# Swapping side chains on a minibinder for a DUF1353 protein

The binder covers a largely hydrophobic helix face and a neighbouring proline-rich loop, with arginines along the rim. This surface belongs to a DUF1353 domain-containing protein from Cytophagaceae. All structures and binding effects here are computed; none is measured.

Target sequence: MHLEKVEPGPGEKSTRFRVLIDCQFEHLGRIYTIPAGFKTDFSSVPRPIWPIIPPHGLATIPSIKHDYLYDFQIGEKEIGRKRARQEADQAFLRDLIEEGMKPAQARLMYGMVRLFGRPFWIH

Starting binder, 81 residues: NELIEAFKELIKLFAEHFPNYDVDIDDFIDDIQVVLAETGSDDALLDFFYRLYVPIAEYAEAYGNEELLRKAYKIFLKVLQ

The two are predicted to dock like this:
């Protein structure tokens, strides 16, 4: 995945990243494309964990996919909000492990999105 | 470790008031302990506690849950020393 750092604009509190090239992934048996131009500030990952386990580095691709699933409520129409968010968070955990994150770190990140991620599942 | 006990108390308190998730609290606390043992800094641990308190207090206010807000603040004061 190719990314560019985007400095905060007026009224924005955090640096964002922009996806430079379309990125495909599979979720719940379907293929999704994160389009070139997609901007994320990793907001679906609760900020309290950021100083300890940043949502970038090993977590960059997992966090962008997690933001995408949250921003578009992927799966909500098919299996309901509660289950769709649970599936997105489980995919986040699997993706973190696949990127080589230490298991305890990956599980802690997962626990953070499970406990505190709900407000970021918009609509 | 008094700070670890404060983490446990705060998370358990939150879970009692917002049980809509599938996290085993004891496992979550164990993972905190493993990760914090790797940080080597008391300041990072303390900062994480304060950062965790803020969203819990905001949840309590948003839902009008005065009991959660009061009890979370009491835990926060124990750590603030």
């Amino acid at each position: 995945m190719h990314l560019e750092k985007v400095e905060p604009g007026p009224g924005e509190k955090s640096t964002r990243f922009r996806v430079l090239i379309d990125c495909q992934f599979e979720h719940l048996g379907r293929i999704y494309t994160i389009p070139a131009g997609f901007k994320t500030d990793f907001s679906s990952v609760p900020r309290p964990i950021w100083p300890i386990i940043p949502p970038h580095g090993l977590a960059t691709i997992p966090s962008i996919k997690h933001d995408y699933l949250y921003d578009f409520q992927i799966g909500e129409k098919e299996i309901g909000r509660k289950r769709a968010r649970q599936e997105a968070d489980q995919a986040f955990l699997r993706d973190l492990i696949e990127e080589g994150m230490k298991p305890a770190q990956a599980r802690l990140m997962y626990g953070m999105v499970r406990l505190f991620g709900r407000p970021f599942w918009i609509h | 470790n008094e700070l670890i006990e404060a983490f446990k108390e705060l998370i358990k308190l939150f879970a009692e008031h917002f049980p809509n998730y599938d996290v085993d609290i004891d496992d979550f606390i164990d993972d905190i302990q493993v990760v914090l043992a790797e940080t080597g800094s008391d300041d990072a641990l303390l900062d994480f506690f304060y950062r965790l308190y803020v969203p819990i207090a905001e949840y309590a206010e948003a839902y009008g849950n005065e009991e959660l807000l009061r009890k979370a603040y009491k835990i926060f004061l124990k750590v603030l020393q």

Initially, binder F28 and V35 lie against the target helix around L108, while binder F14, L52 and I56 gather around target F116. Every swap is in the binder, and each mutant is built on and compared with the incumbent, the best design so far.

## F to H at position 14, R to M at 51, Y to F at 59

Problem: What's the binding verdict on these swaps?

Solution: Unfavorable, with far weaker binding predicted. The original residues touch target F116, P48, P51 and P119. The mutant cannot be placed reliably, so contacts cannot single out a cause.

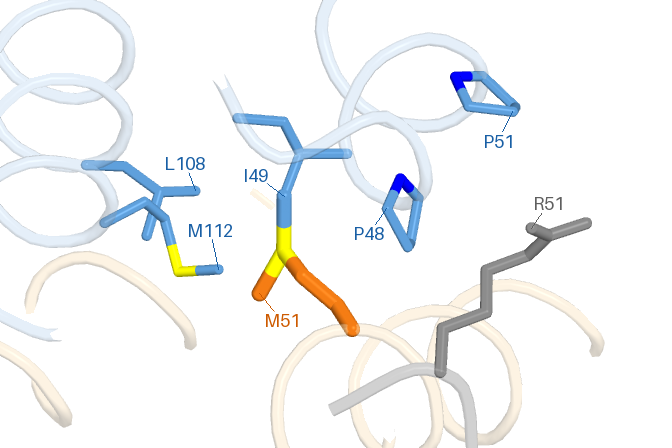
R to M at position 51 near target P48 and P51, with the old side chain gray, the new one orange and target residues blue. Throughout, dashed lines are the polar contacts of just the one model drawn; only those that persist from model to model count as bonds in the text.

## N to D at position 20, F to V at 48

Problem: Does this mutant bind better or worse than the incumbent?

Solution: Better, by prediction, and both swaps carry forward. Binder N20 only grazes target R85, whereas D20 forms salt bridges with R85 and R118 and touches K82. An acid plausibly suits this basic rim, perhaps outweighing the hydrophobic packing surrendered at position 48.

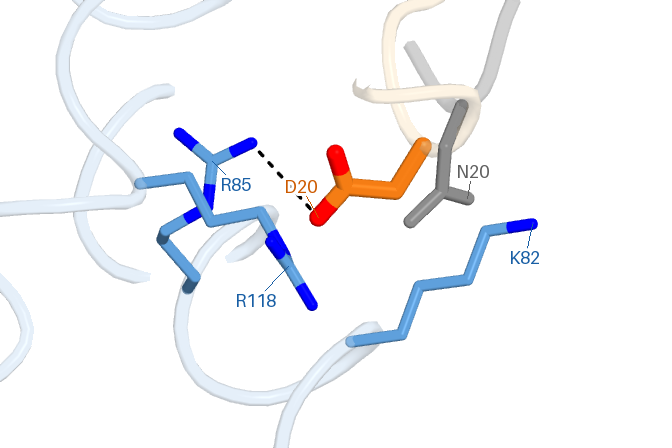
N to D at position 20, with target K82, R85 and R118.

## Y to D at position 21, S to Q at 41, P to V at 55

Problem: What's the predicted effect on binding?

Solution: Positive. This mutant becomes the incumbent. Position 21 trades target L115 for R114, while position 41 stays marginal. V55 keeps proline's contact with target P48 and adds F116. Removing a proline may also steady the binder's third helix, though no swap is tested alone.

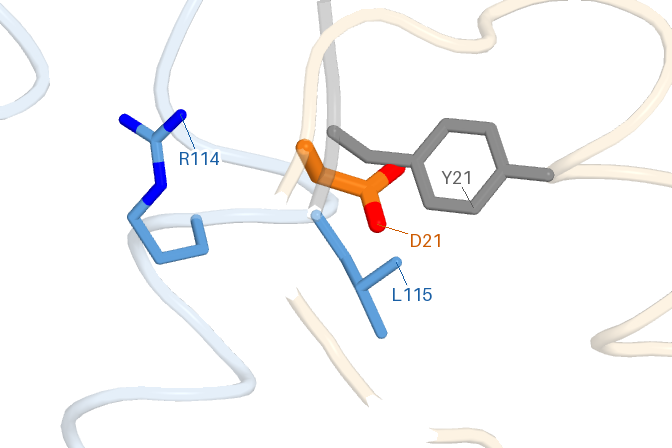
Y to D at position 21, with target R114 and L115.

## Q to L at position 41, V to S at 55, Y to L at 59

Problem: What do these swaps do to binding?

Solution: They are predicted to weaken it. Binder L41 settles against target I52, but positions 55 and 59 both lose target F116, and the tyrosine's hydrogen bond to target R118 disappears. The smaller side chains probably cover F116 less well.

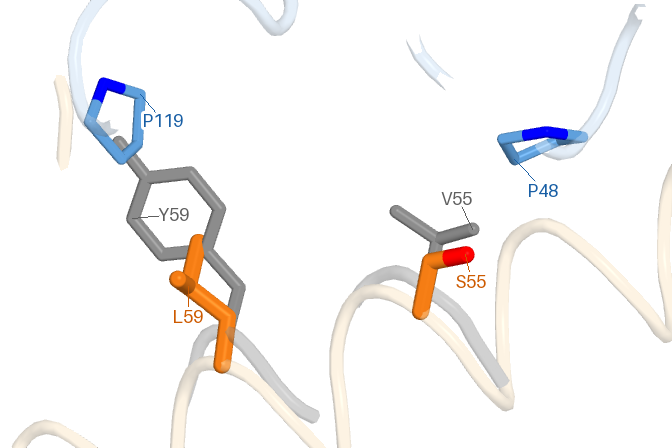
Y to L at position 59 and V to S at 55, with target P48 and P119, the old binder overlaid on the new pose.

## V to I at position 23, F to E at 28, V to L at 35

Problem: Do these swaps push affinity up or down?

Solution: Sharply down, in the prediction. In the incumbent, all three positions lie along the target helix, with F28 against target L108, G111, M112 and L115. Charge probably suits that greasy patch poorly, but no dependable pose is available to check.

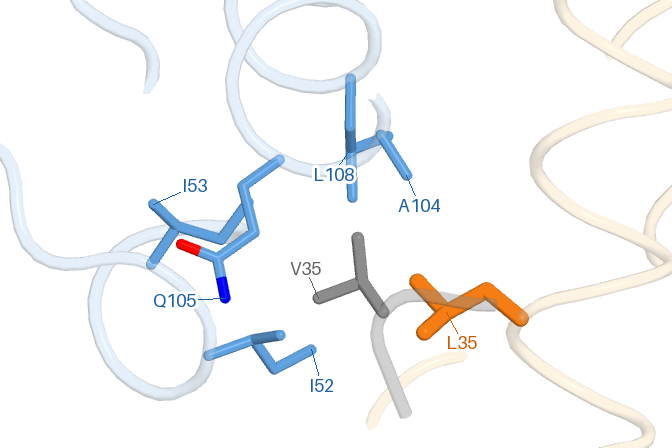
V to L at position 35, overlaid on the earlier pose, with target I52, I53, A104, Q105 and L108.

## D to K at position 31, V to L at 35

Problem: What's the verdict on this pair?

Solution: Unfavorable: predicted binding is much weaker. Binder D31 forms a salt bridge with target R107, which lysine would likely repel, and leucine may crowd the valine's niche. Both are inferences, since the mutant's placement is uncertain.

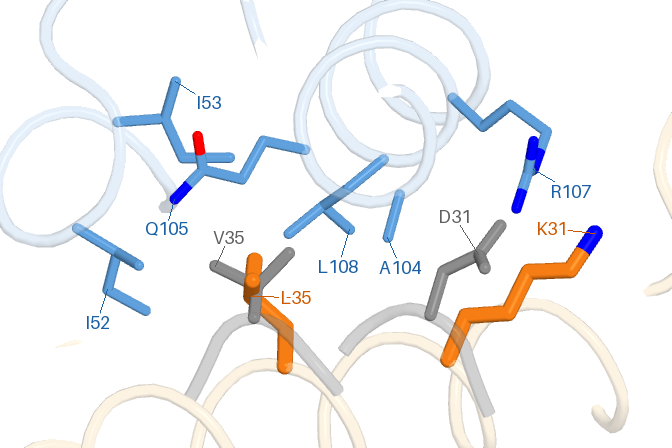
V to L at position 35 and D to K at 31, with target I53, R107 and L108.

## I to F at position 32, L to V at 36

Problem: Should someone ordering this mutant expect better or worse binding?

Solution: Better; modelled binding improves, and both swaps are kept. Binder I32 touches only target L108, while F32 also reaches I52, from which the shortened residue 36 largely withdraws. The ring may help by spanning the target's helix and loop. The gain comes despite binder D20 losing its salt bridge to target R118.

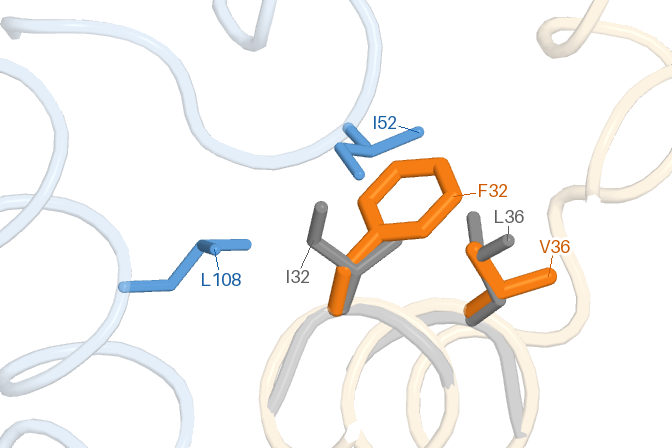
I to F at position 32 and L to V at 36, with target I52 and L108.

## R to M at position 51, L to V at 52

Problem: Briefly, what's the predicted effect?

Solution: Strongly negative. Binder R51 hydrogen-bonds to the backbone of target R47 and lies along P48 and P51. Methionine touches target P48 and F116 but cannot donate that bond, and V52 loses P48. A looser hold on the target loop is a likely cause.

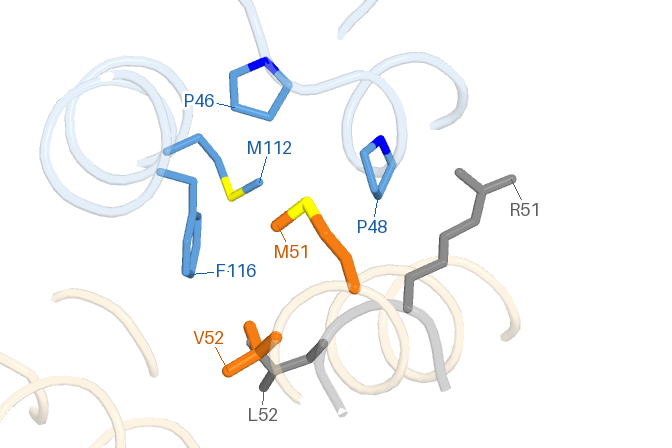
R to M at position 51 and L to V at 52, with target P48 and F116, the old binder overlaid on the new pose.

## D to Q at position 27, D to A at 30

Problem: What does removing these acids do to binding?

Solution: Nothing notable; predicted binding holds steady, and the incumbent stays. Neither aspartate has a lasting target contact, and Q27 merely brushes target R107, so both positions appear peripheral.

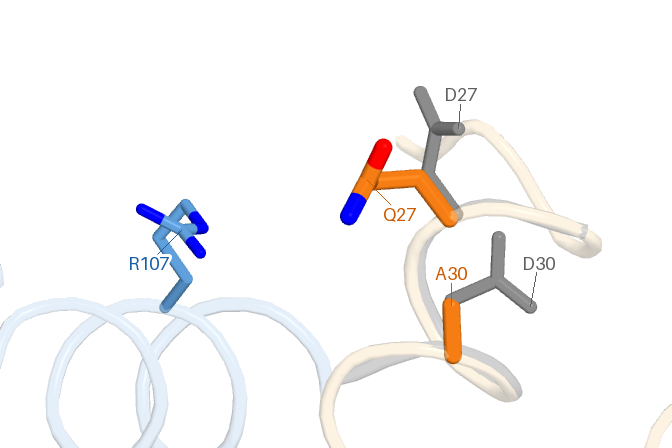
D to Q at position 27 and D to A at 30, with target R107.

## V to G at position 35, R to M at 51

Problem: Which way does affinity move?

Solution: Far down, as computed. Binder V35 nestles among target I52, I53, A104, Q105 and L108. Glycine leaves that niche nearly empty and may loosen the helix. M51 again lacks the backbone hydrogen bond, and the binder shifts. Either swap could contribute.

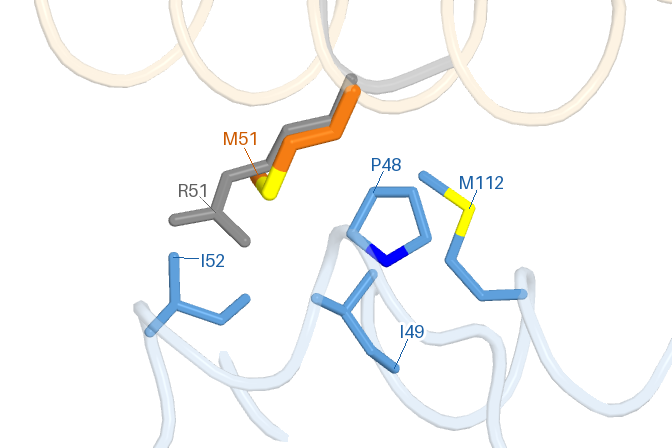
R to M at position 51, with target P48, I49 and I52, the old binder overlaid on the new pose.

## F to E at position 28, Q to N at 41

Problem: What's the binding verdict here?

Solution: Unfavorable: weaker binding is expected. In a shifted pose, E28 pairs with target R114 but gives up L108, G111 and M112, while the shorter N41 loses target I52. The new salt bridge apparently cannot repay the lost packing.

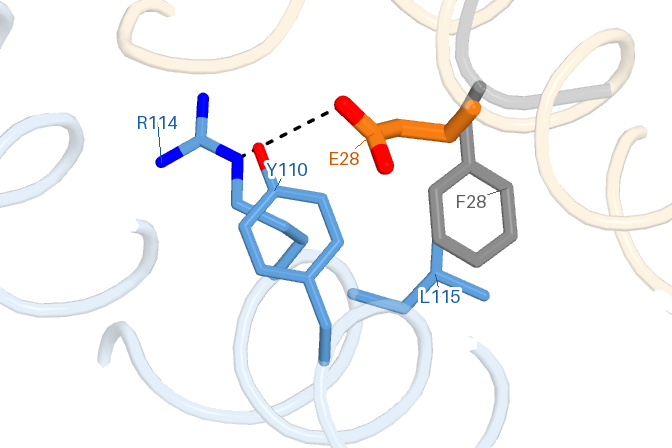
F to E at position 28, with target Y110, R114 and L115, the old binder overlaid on the new pose.

## F to H at position 14, R to M at 51, L to V at 52

Problem: Is this mutant better or worse than the incumbent?

Solution: Worse; predicted binding drops. Binder F14 rests on target L115 and F116, whereas the more polar histidine only skims L115. The arginine's hydrogen bond also goes. The drop is milder than with the swaps at 51 and 52 alone, possibly because binder D20 gains contacts with target K82 and R85.

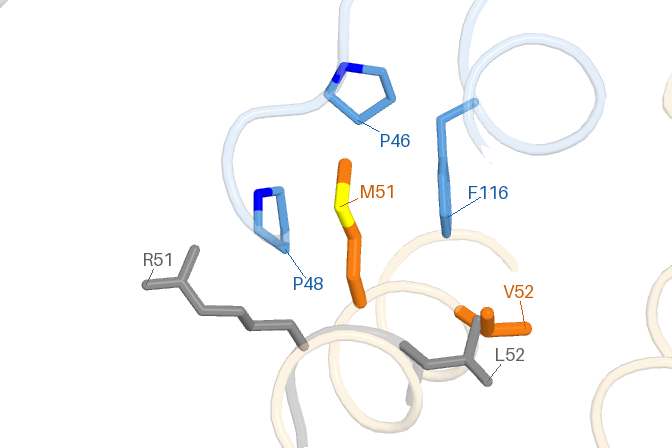
R to M at position 51 and L to V at 52, with target P46, P48 and F116, the old binder overlaid on the new pose.

## V to Y at position 35, Y to D at 63

Problem: In short, what's the computed effect on binding?

Solution: Negative, by a wide margin. Y35 hydrogen-bonds to the backbone of target I52 but loses A104, and binder D31 stops packing against target R107. The ring may be too bulky here. Position 63 also loses its faint contact with target R118 and P119.

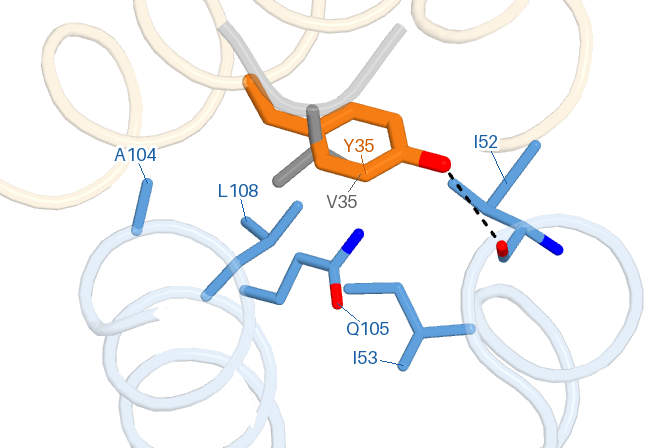
V to Y at position 35, with target I52, A104 and L108.

## V to T at position 34, Y to W at 59

Problem: What does this pair do to binding?

Solution: Predicted binding is about the same, so neither swap is kept. Threonine, shaped like valine, still touches target A104. Tryptophan retains target F116 and P119 and adds R118, suggesting that another large ring can serve.

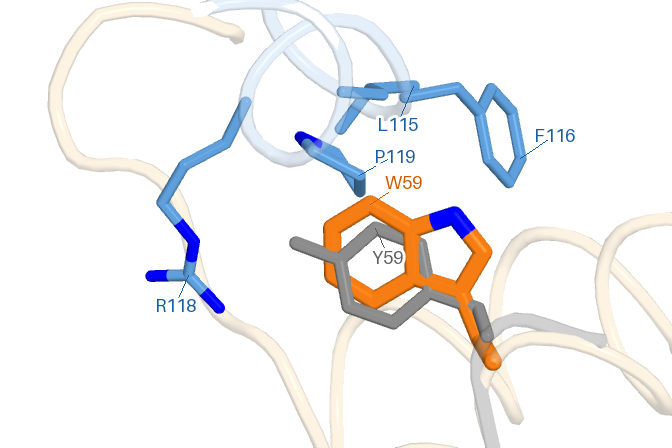
Y to W at position 59, with target F116, R118 and P119.

## V to H at position 35, V to A at 48

Problem: Is affinity pushed up or down?

Solution: Steeply down, by prediction. H35 hydrogen-bonds to target Q105 and the I52 backbone, but both it and binder V34 lose target A104. A48 still touches target P51 and adds I52. Polar bonds seem a poor substitute for valine's close fit, though the alanine may share responsibility.

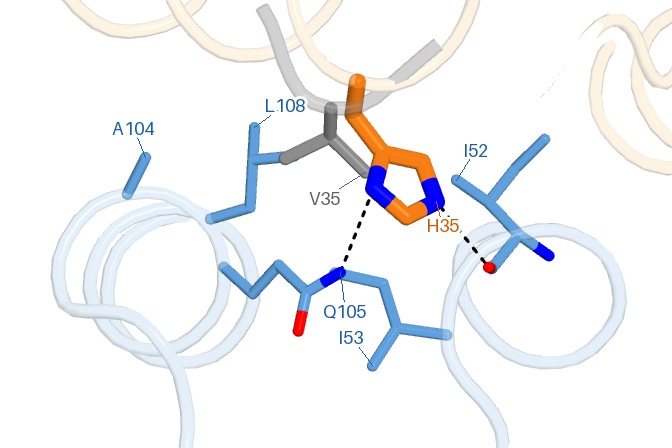
V to H at position 35, with target I52, A104 and Q105.

## I to Q at position 56, Y to L at 59

Problem: What's the verdict on these swaps?

Solution: Unfavorable, with a large predicted loss of binding. Both original residues touch target F116. Glutamine makes no lasting contact, and leucine keeps only target P119, again suggesting that F116 needs hydrophobic cover.

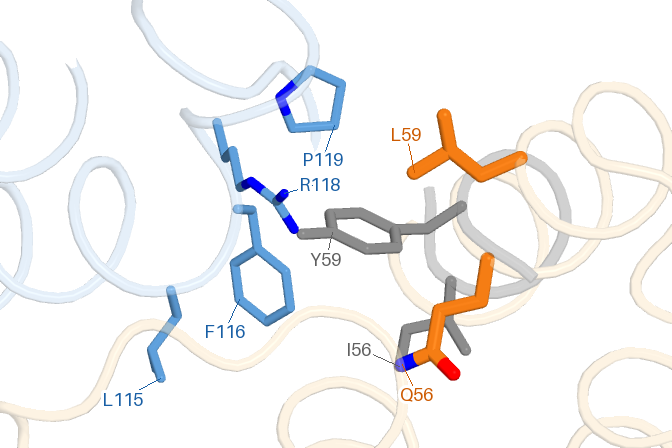
Y to L at position 59 and I to Q at 56, with target F116 and P119, the old binder overlaid on the new pose.

## The resulting design

The overall best carries N to D at position 20, Y to D at 21, I to F at 32, L to V at 36, S to Q at 41, F to V at 48 and P to V at 55. It is predicted to bind far better than the start, with a confidently modelled interface.

Final sequence: NELIEAFKELIKLFAEHFPDDDVDIDDFIDDFQVVVAETGQDDALLDVFYRLYVVIAEYAEAYGNEELLRKAYKIFLKVLQ

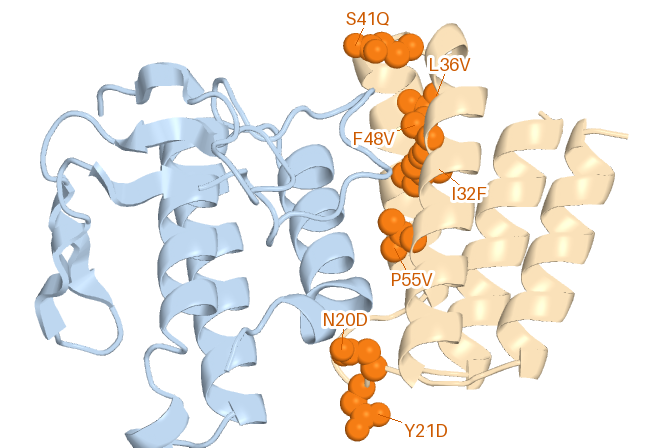
The final complex, with the target pale blue, the binder pale orange and changed side chains as orange spheres.

## What this target wants

The predictions favor broad hydrophobic coverage, although grouped swaps leave individual contributions uncertain. Aromatic binder residues at 28 and 32 cover the patch around target L108, and a compact valine at 35 fits between helix and loop. Binder F14, L52, V55, I56 and a large ring at 59 surround target F116.

At the edges, the predictions favor binder R51 against the target loop's backbone, and acids at 20, 22 and 31 facing target arginines. They argue against enlarging or removing the side chain at 35, introducing charge at 28, reversing it at 31, putting methionine at 51, or placing smaller or more polar residues around target F116.